Engineer: The target is a GrpB family protein: MPLVQTKIIPTDTESGISLNNLKKEELGKLFPIIIKDYSDTWPDLYASEAKLLTDSFSHTEIVRIDHIGSTAIPGLKSKPTIDILLQITEQIDISKLKDIFTTLGYLINDHPENPAPHLTYVKGYTSQGFKGQAYHVHIRYGGDWDEIRFRDYLIRHEEIAKEYETLKLELAEKYPNDREAYTASKTEWIERINTLTRKQCNGAQRILDTLPV

The starting nanobody, numbered sequentially, is: EVQLLESGGGEVQPGGSLRLSCAASGFTFSIYSMSWYRQAPGKQREWVSTILPGGITLYAESVKGRFTISRDNAKNTLYLQMSSLRAEDTAVYYCAKYPPGSVYFGADNLDGIYWGQGTLVTVKP

Computed backbone of the complex, before any changes:
């Protein structure tokens, strides 16, 4: 899912340099688009982070947590970013959620255009570039999210996953330091798949609903 | 076709122990999160425990310290070791399979999960 880049660093940093203060070209050089071979460590990195996150909340505050994005698809070359979708309940205290993410070393990446509660958290981004493993945690209320269907579809359809990989490699070569162009150039392809998966999911569900018991 | 076959249920006295097994086939077991759920008569199905592909485990508060989930990827088998059993643990226990990287909590939004047929655990009063 293409998302706007990191916007905000906590104002209490002694370095005094916010990622939001850097020009587009500076951000592009700091965080280049690099596609890597699939790593068997990616599921382990997700699992460790998922445990940290879920241990920080009551299980009545969260609905589910999912490894999403390209690193969730076995064998697929991608940026080595661990994308996590954390679905919360209406019972959660958003202020508590923000405190937990800050304590876990995350920076807020506020995107009003994203679905409510409009929160994304990132870790592994510094004023000196990447540090350690990069994580994106997307906060959503419970729902039927395209990111999950997209992951599952590509896991089941290796040829389509290969098409996506080829596109990403081409775009990374064309736009190695322009995250906005890279992301925008993928959007049409991603939305085509999302449209397809919505139709297949609806059809499959309708069939199940009408089958005799 | 995905198949999940639970076994090891039975009757046990309070404070006793029981080990459930779930034999899995029809998918690459090692890359999927696996879970145990249970359903007592007249109650909603509830999450018990999840084990992720790398062996990281999560537990419902009501069973933490008494139940241990484990997996043997070479045998495509999921386990639940239950100890210090109580009357409120009486339920049909279900093995569940999710897509890679998914972990569910609570009884909501369980559509799309593959379920076993269940195995009954009865803790006698």
């Amino acid at each position: 899912m293409p998302l706007v880049q990191t916007k905000i660093i906590p104002t209490d940093t002694e370095s005094g340099i916010s990622l939001n203060n850097l020009k587009k070209e500076e951000l592009g050089k700091l965080f280049p688009i690099i596609i890597k071979d699939y790593s068997d460590t990616w599921p382990d990195l997700y699992a460790s982070e998922a445990k940290l996150l879920t241990d920080s909340f009551s299980h009545t505050e969260i609905v589910r947590i999912d490894h999403i994005g390209s690193t969730a698809i076995p064998g697929l070359k991608s940026k080595p970013t661990i994308d996590i979708l954390l679905q919360i309940t209406e019972q959660i205290d958003i202020s508590k959620l923000k405190d937990i993410f800050t304590t876990l070393g995350y920076l807020i990446n506020d995107h009003p255009e994203n679905p409510a509660p409009h929160l994304t958290y990132v870790k592994g981004y510094t004023s000196q570039g990447f540090k350690g493993q990069a994580y994106h945690v997307h906060i959503r209320y419970g729902g039927d999210w395209d990111e999950i269907r997209f992951r599952d579809y590509l896991i089941r359809h290796e040829e389509i996953a290969k098409e996506y990989e080829t596109l990403k490699l081409e775009l990374a070569e064309k736009y190695p330091n322009d995250r906005e162009a890279y992301t925008a150039s993928k959007t049409e392809w991603i939305e085509r798949i999302n449209t397809l998966t919505r139709k297949q999911c609806n059809g499959a569900q309708r069939i199940l609903d009408t089958l005799p018991v | 076709e995905v198949q999940l076959l639970e076994s090891g249920g039975g009757e046990v006295q309070p404070g006793g122990s029981l080990r459930l097994s779930c034999a899995a086939s029809g998918f690459t077991f090692s890359i999927y999160s696996m879970s145990w759920y249970r359903q007592a008569p007249g109650k909603q199905r509830e999450w018990v425990s999840t084990i992720l592909p790398g062996g990281i485990t999560l537990y419902a508060e009501s069973v933490k310290g008494r139940f241990t989930i484990s997996r043997d990827n070479a045998k495509n088998t999921l386990y639940l070791q239950m100890s210090s059993l109580r009357a409120e643990d009486t339920a049909v226990y279900y093995c569940a399979k999710y897509p890679p990287g998914s972990v569910y909590f609570g009884a909501d939004n369980l559509d799309g999960i593959y379920w076993g047929q269940g195995t009954l655990v009865t803790v006698k009063p």

Analyst: All structures and binding effects here are computed predictions, not measurements.

Engineer: In the binder's CDR2, P53 has no steady contact, while I56 rests on target helix residues A47, S48 and K51. Gain, loss or no change from P53T+I56V?

Analyst: A predicted gain, making this the parent sequence. T53 grazes target P43, D44 and A47, and V56 keeps A47 and K51. Threonine may suit this partly polar patch, but neither mutation is isolated.

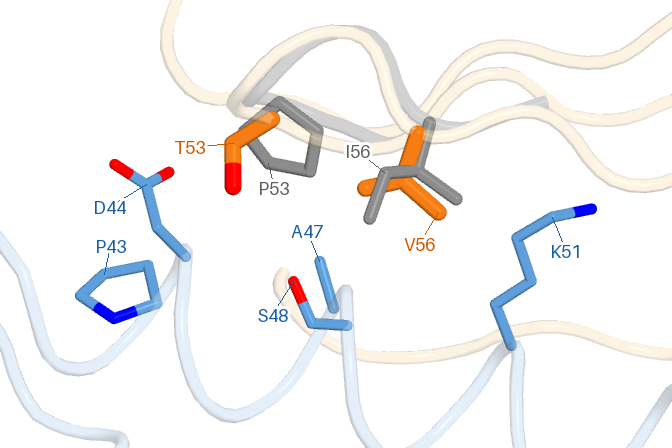
P53T+I56V near target P43, D44, A47 and K51, with old side chains gray, new ones orange and target residues blue. Each close-up shows one of several predicted models, with close polar atoms joined by dashes; some don't hold up in repeat predictions, and the text doesn't count them.

Engineer: In CDR3, S102 hydrogen-bonds to target D66 and R151, and V103 pairs backbones with target I65. How does S102E+V103Y bind compared with the parent sequence?

Analyst: Far more weakly, by prediction, with no reliable placement. Glutamate may repel D66, or tyrosine may crowd the strand.

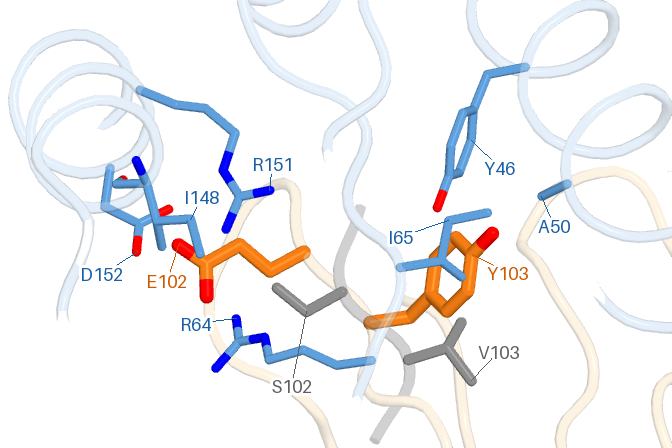
S102E+V103Y overlaid on the earlier pose, near target R64, I65 and R151.

Engineer: Binder G54 brushes target D44, and V56 contacts A47 and K51. Where does G54T+V56I rank?

Analyst: Far below the parent sequence in predicted binding. The threonine lies against target D44 and A47, and isoleucine keeps valine's partners. Contacts don't explain the loss; perhaps the loop needs glycine's flexibility.

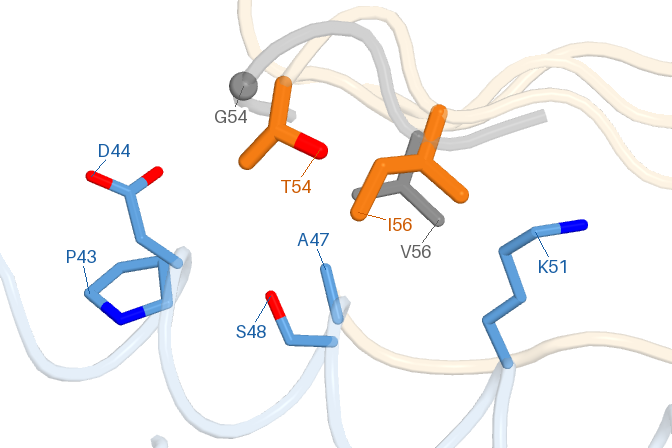
G54T+V56I beside target D44, A47 and K51.

Engineer: Binder L58 leans on target K51, while Y104 lies against and hydrogen-bonds to target R64. Is L58H+Y104L tighter or looser?

Analyst: Much looser in the model, which finds no convincing pose. Either replacement might fit poorly against those long, basic side chains.

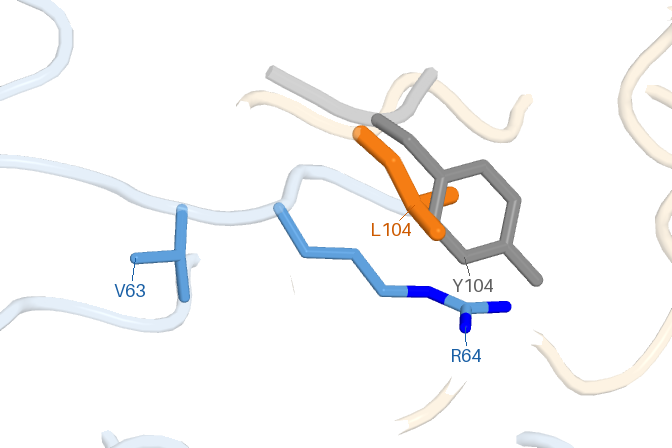
Y104L beside target V63 and R64.

Engineer: V103K+Y104E changes the binder residues touching target I65 and R64. Does it bind more or less avidly?

Analyst: Far less, the prediction suggests, and its position is uncertain. Glutamate could attract R64, but burying new charges along this strand may be costly.

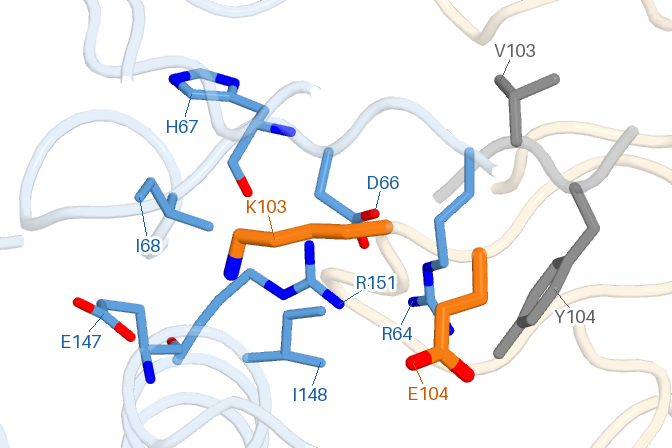
V103K+Y104E overlaid on the earlier pose, near target R64, D66 and R151.

Engineer: Binder V56 touches target A47 and K51; P100 touches I155 and bonds through its backbone to R151. Does V56F+P100A improve, impair or maintain binding?

Analyst: It is expected to impair it. F56 adds target S48, while A100 keeps the R151 bond but loses I155. That lost hydrophobic contact may outweigh anything the ring adds.

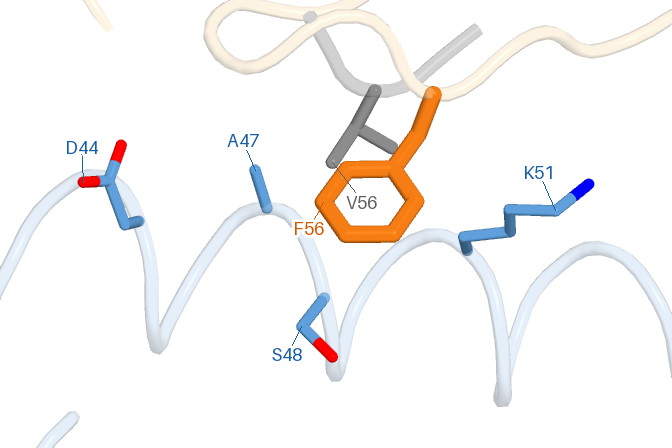
V56F beside target A47, S48 and K51.

Engineer: Back on the parent sequence, G54 skims target D44 and P100 meets I155 and R151. Gain, loss or no change from G54S+P100L?

Analyst: A large predicted loss, without a dependable pose. Both variants replacing G54 fare badly, hinting that glycine matters, though each carries another mutation.

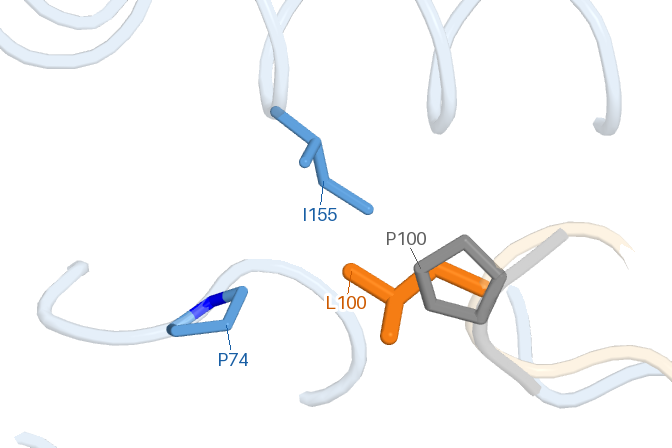
P100L near target P74 and I155.

Engineer: Binder T57 makes a backbone hydrogen bond to target K51, and binder Y59 grazes target H59. How does T57R+Y59F compare?

Analyst: It is modelled to bind more weakly than the parent sequence. R57 only brushes K51, and F59 has no lasting contact. Arginine's positive charge may be unwelcome near that lysine.

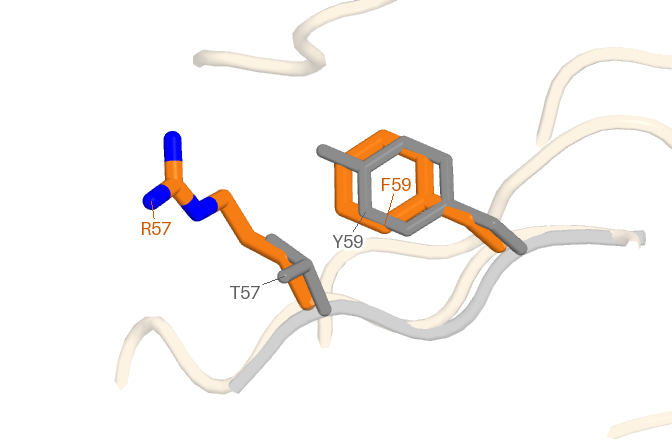
T57R+Y59F, with no target residue close enough to draw.

Engineer: Binder L52 sits on target A47. F105 nestles among target T54, H59 and I62 through I65, pairing backbones with V63. How should L52A+F105L rank?

Analyst: Far below the parent sequence, by prediction. No trustworthy pose emerges; shrinking two hydrophobic side chains together may loosen both loops.

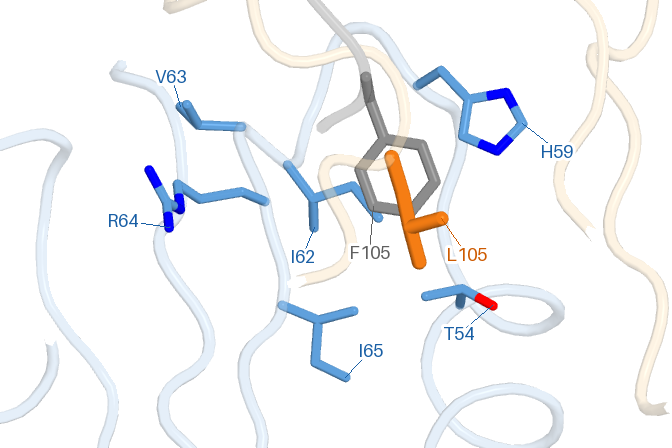
F105L overlaid on the earlier pose, among target T54, H59, I62 and V63.

Engineer: Binder Y98 has no steady contact, and P100 meets target I155 and R151. Is Y98H+P100L tighter or looser?

Analyst: Much tighter in the model, and it becomes the parent sequence. L100 keeps both partners and reaches target P74, while H98 makes no stable contact. Binder G101 trades a backbone bond to target Y46 for one to R151. Leucine's hydrophobic reach plausibly helps, although H98 could shape the loop. This also casts more suspicion on G54S in the earlier pairing.

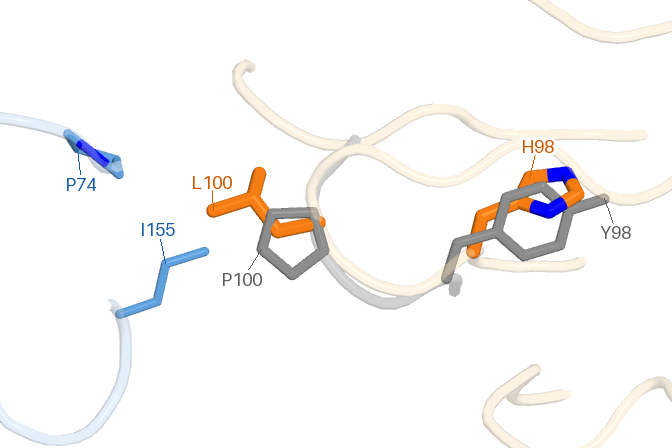
Y98H+P100L with target P74 and I155.

Engineer: Binder T53 now hydrogen-bonds to target D44 and the P43 backbone, and Y104 still engages R64. After T53W+Y104W, is binding more or less avid?

Analyst: Far less, as computed, with no settled pose. Tryptophan may be too bulky at either site, and it removes threonine's hydroxyl.

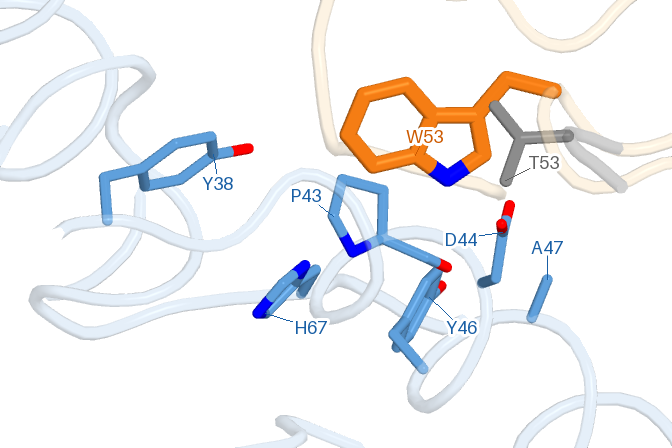
T53W overlaid on the earlier pose, near target P43, D44 and A47.

Engineer: T53N+D108G changes that same hydrogen-bonding threonine and a CDR3 aspartate without steady contacts. Does it improve, impair or maintain binding?

Analyst: It likely impairs it, the model says. N53 loses its hold, as do binder G54 on target D44 and L100 on P74, and V103 no longer nestles against I65. Binder A107 and, faintly, G108 reach target V63, apparently without compensating.

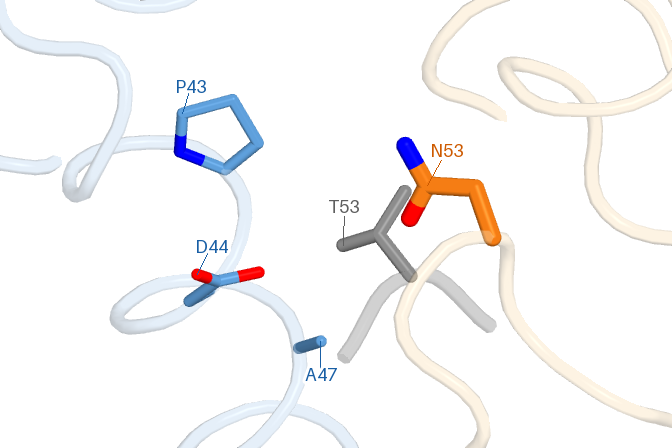
T53N near target P43, D44 and A47.

Engineer: Binder T53 bonds to target P43 and D44, and S102 to R64, D66 and R151. Gain, loss or no change from T53E+S102D?

Analyst: A large computed loss, leaving the placement unresolved. Each mutation puts negative charge near a target aspartate, so repulsion is plausible.

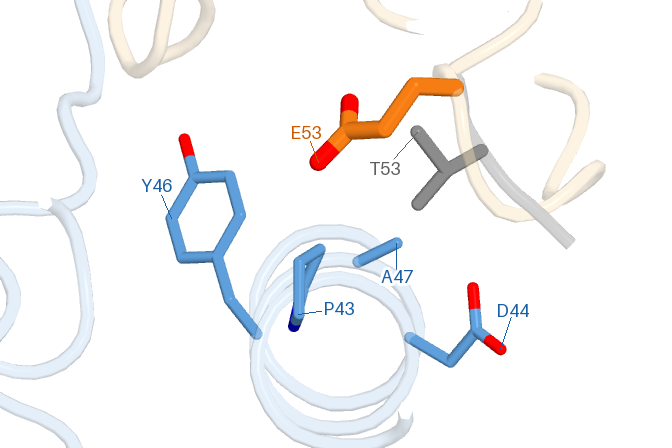
T53E overlaid on the earlier pose, near target P43, D44 and Y46.

Engineer: T53F+N109P replaces the binder's partner for P43 and D44, plus a CDR3 asparagine lacking stable contacts. How does it bind?

Analyst: Far more weakly than the parent sequence, by prediction, with no credible pose. Phenylalanine cannot supply threonine's side-chain hydrogen bonds, and proline may distort CDR3.

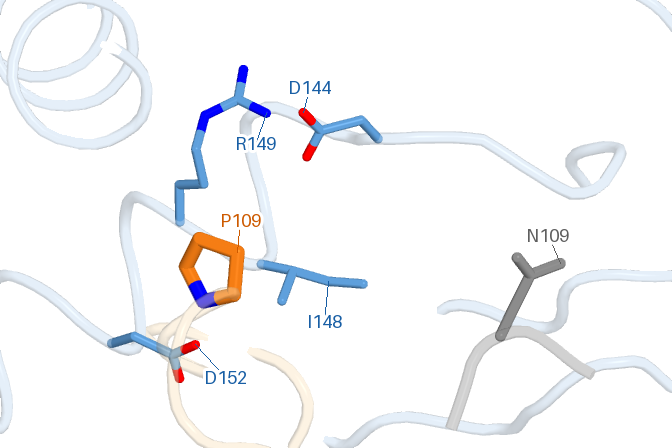
N109P overlaid on the earlier pose, near target D144, I148, R149 and D152.

Engineer: Binder Y104 touches and hydrogen-bonds to target R64, while F105 contacts target T54, H59 and I62 through I65. Where does Y104I+F105I rank?

Analyst: Above the parent sequence in predicted binding, so it is carried forward. I104 rests on R64 without the hydrogen bond, and I105 keeps H59 and the V63 backbone pairing. Binder G106 also pairs with V63 and L58 reaches target T54, though binder G54 loses its D44 bond. Beta-branched isoleucine may favor an extended strand, which could explain why the leucine variants differ, but those carry other mutations too.

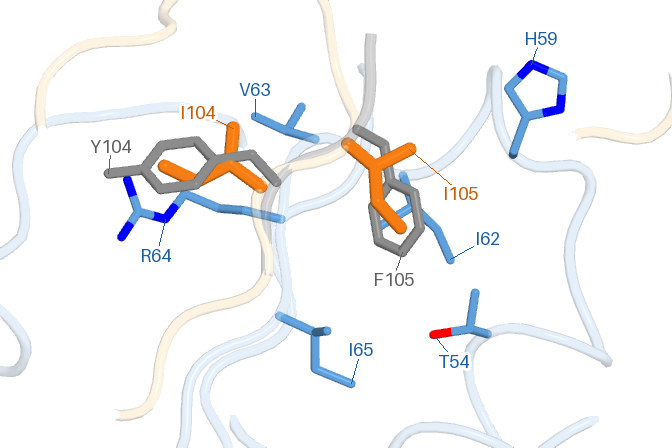
Y104I+F105I beside target T54, H59, V63 and R64.

Engineer: Which design is best overall?

Analyst: The one carrying P53T+I56V+Y98H+P100L+Y104I+F105I, predicted to bind far better than the start, with a confidently modelled interface: EVQLLESGGGEVQPGGSLRLSCAASGFTFSIYSMSWYRQAPGKQREWVSTILTGGVTLYAESVKGRFTISRDNAKNTLYLQMSSLRAEDTAVYYCAKHPLGSVIIGADNLDGIYWGQGTLVTVKP

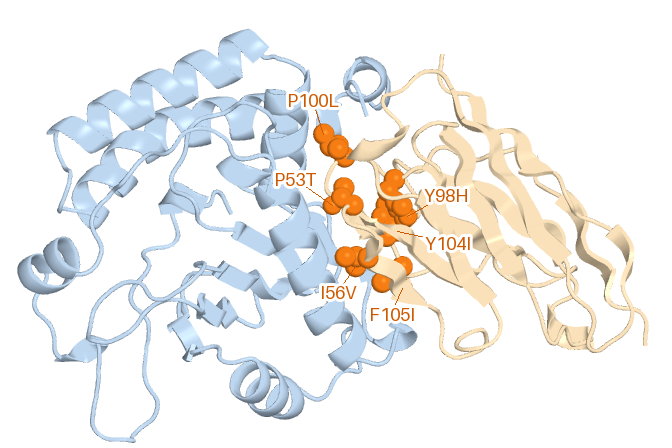
The final complex, with the target pale blue, the binder pale orange and side chains differing from the start as orange spheres.

Engineer: What does this target want from a binder?

Analyst: The predictions favor a CDR3 that pairs backbones with the target strand: binder G101 with H67, V103 with I65, and I105 and G106 with V63. They favor a small hydroxyl at binder 102 among target R64, D66 and R151, beta-branched hydrophobic residues at 103 through 105, and leucine at 100 against target P74 and I155.

In CDR2, they favor threonine at 53 for target D44, glycine at 54, the T57 backbone bond to target K51, and hydrophobic L52, V56 and L58 along the helix, with framework W47 against target H59.

They disfavor variants with acidic residues at binder 53 or 102, aromatics at 53, charges at 103 and 104, or replacements for G54. Because the mutations come in pairs, each single-position preference remains an inference.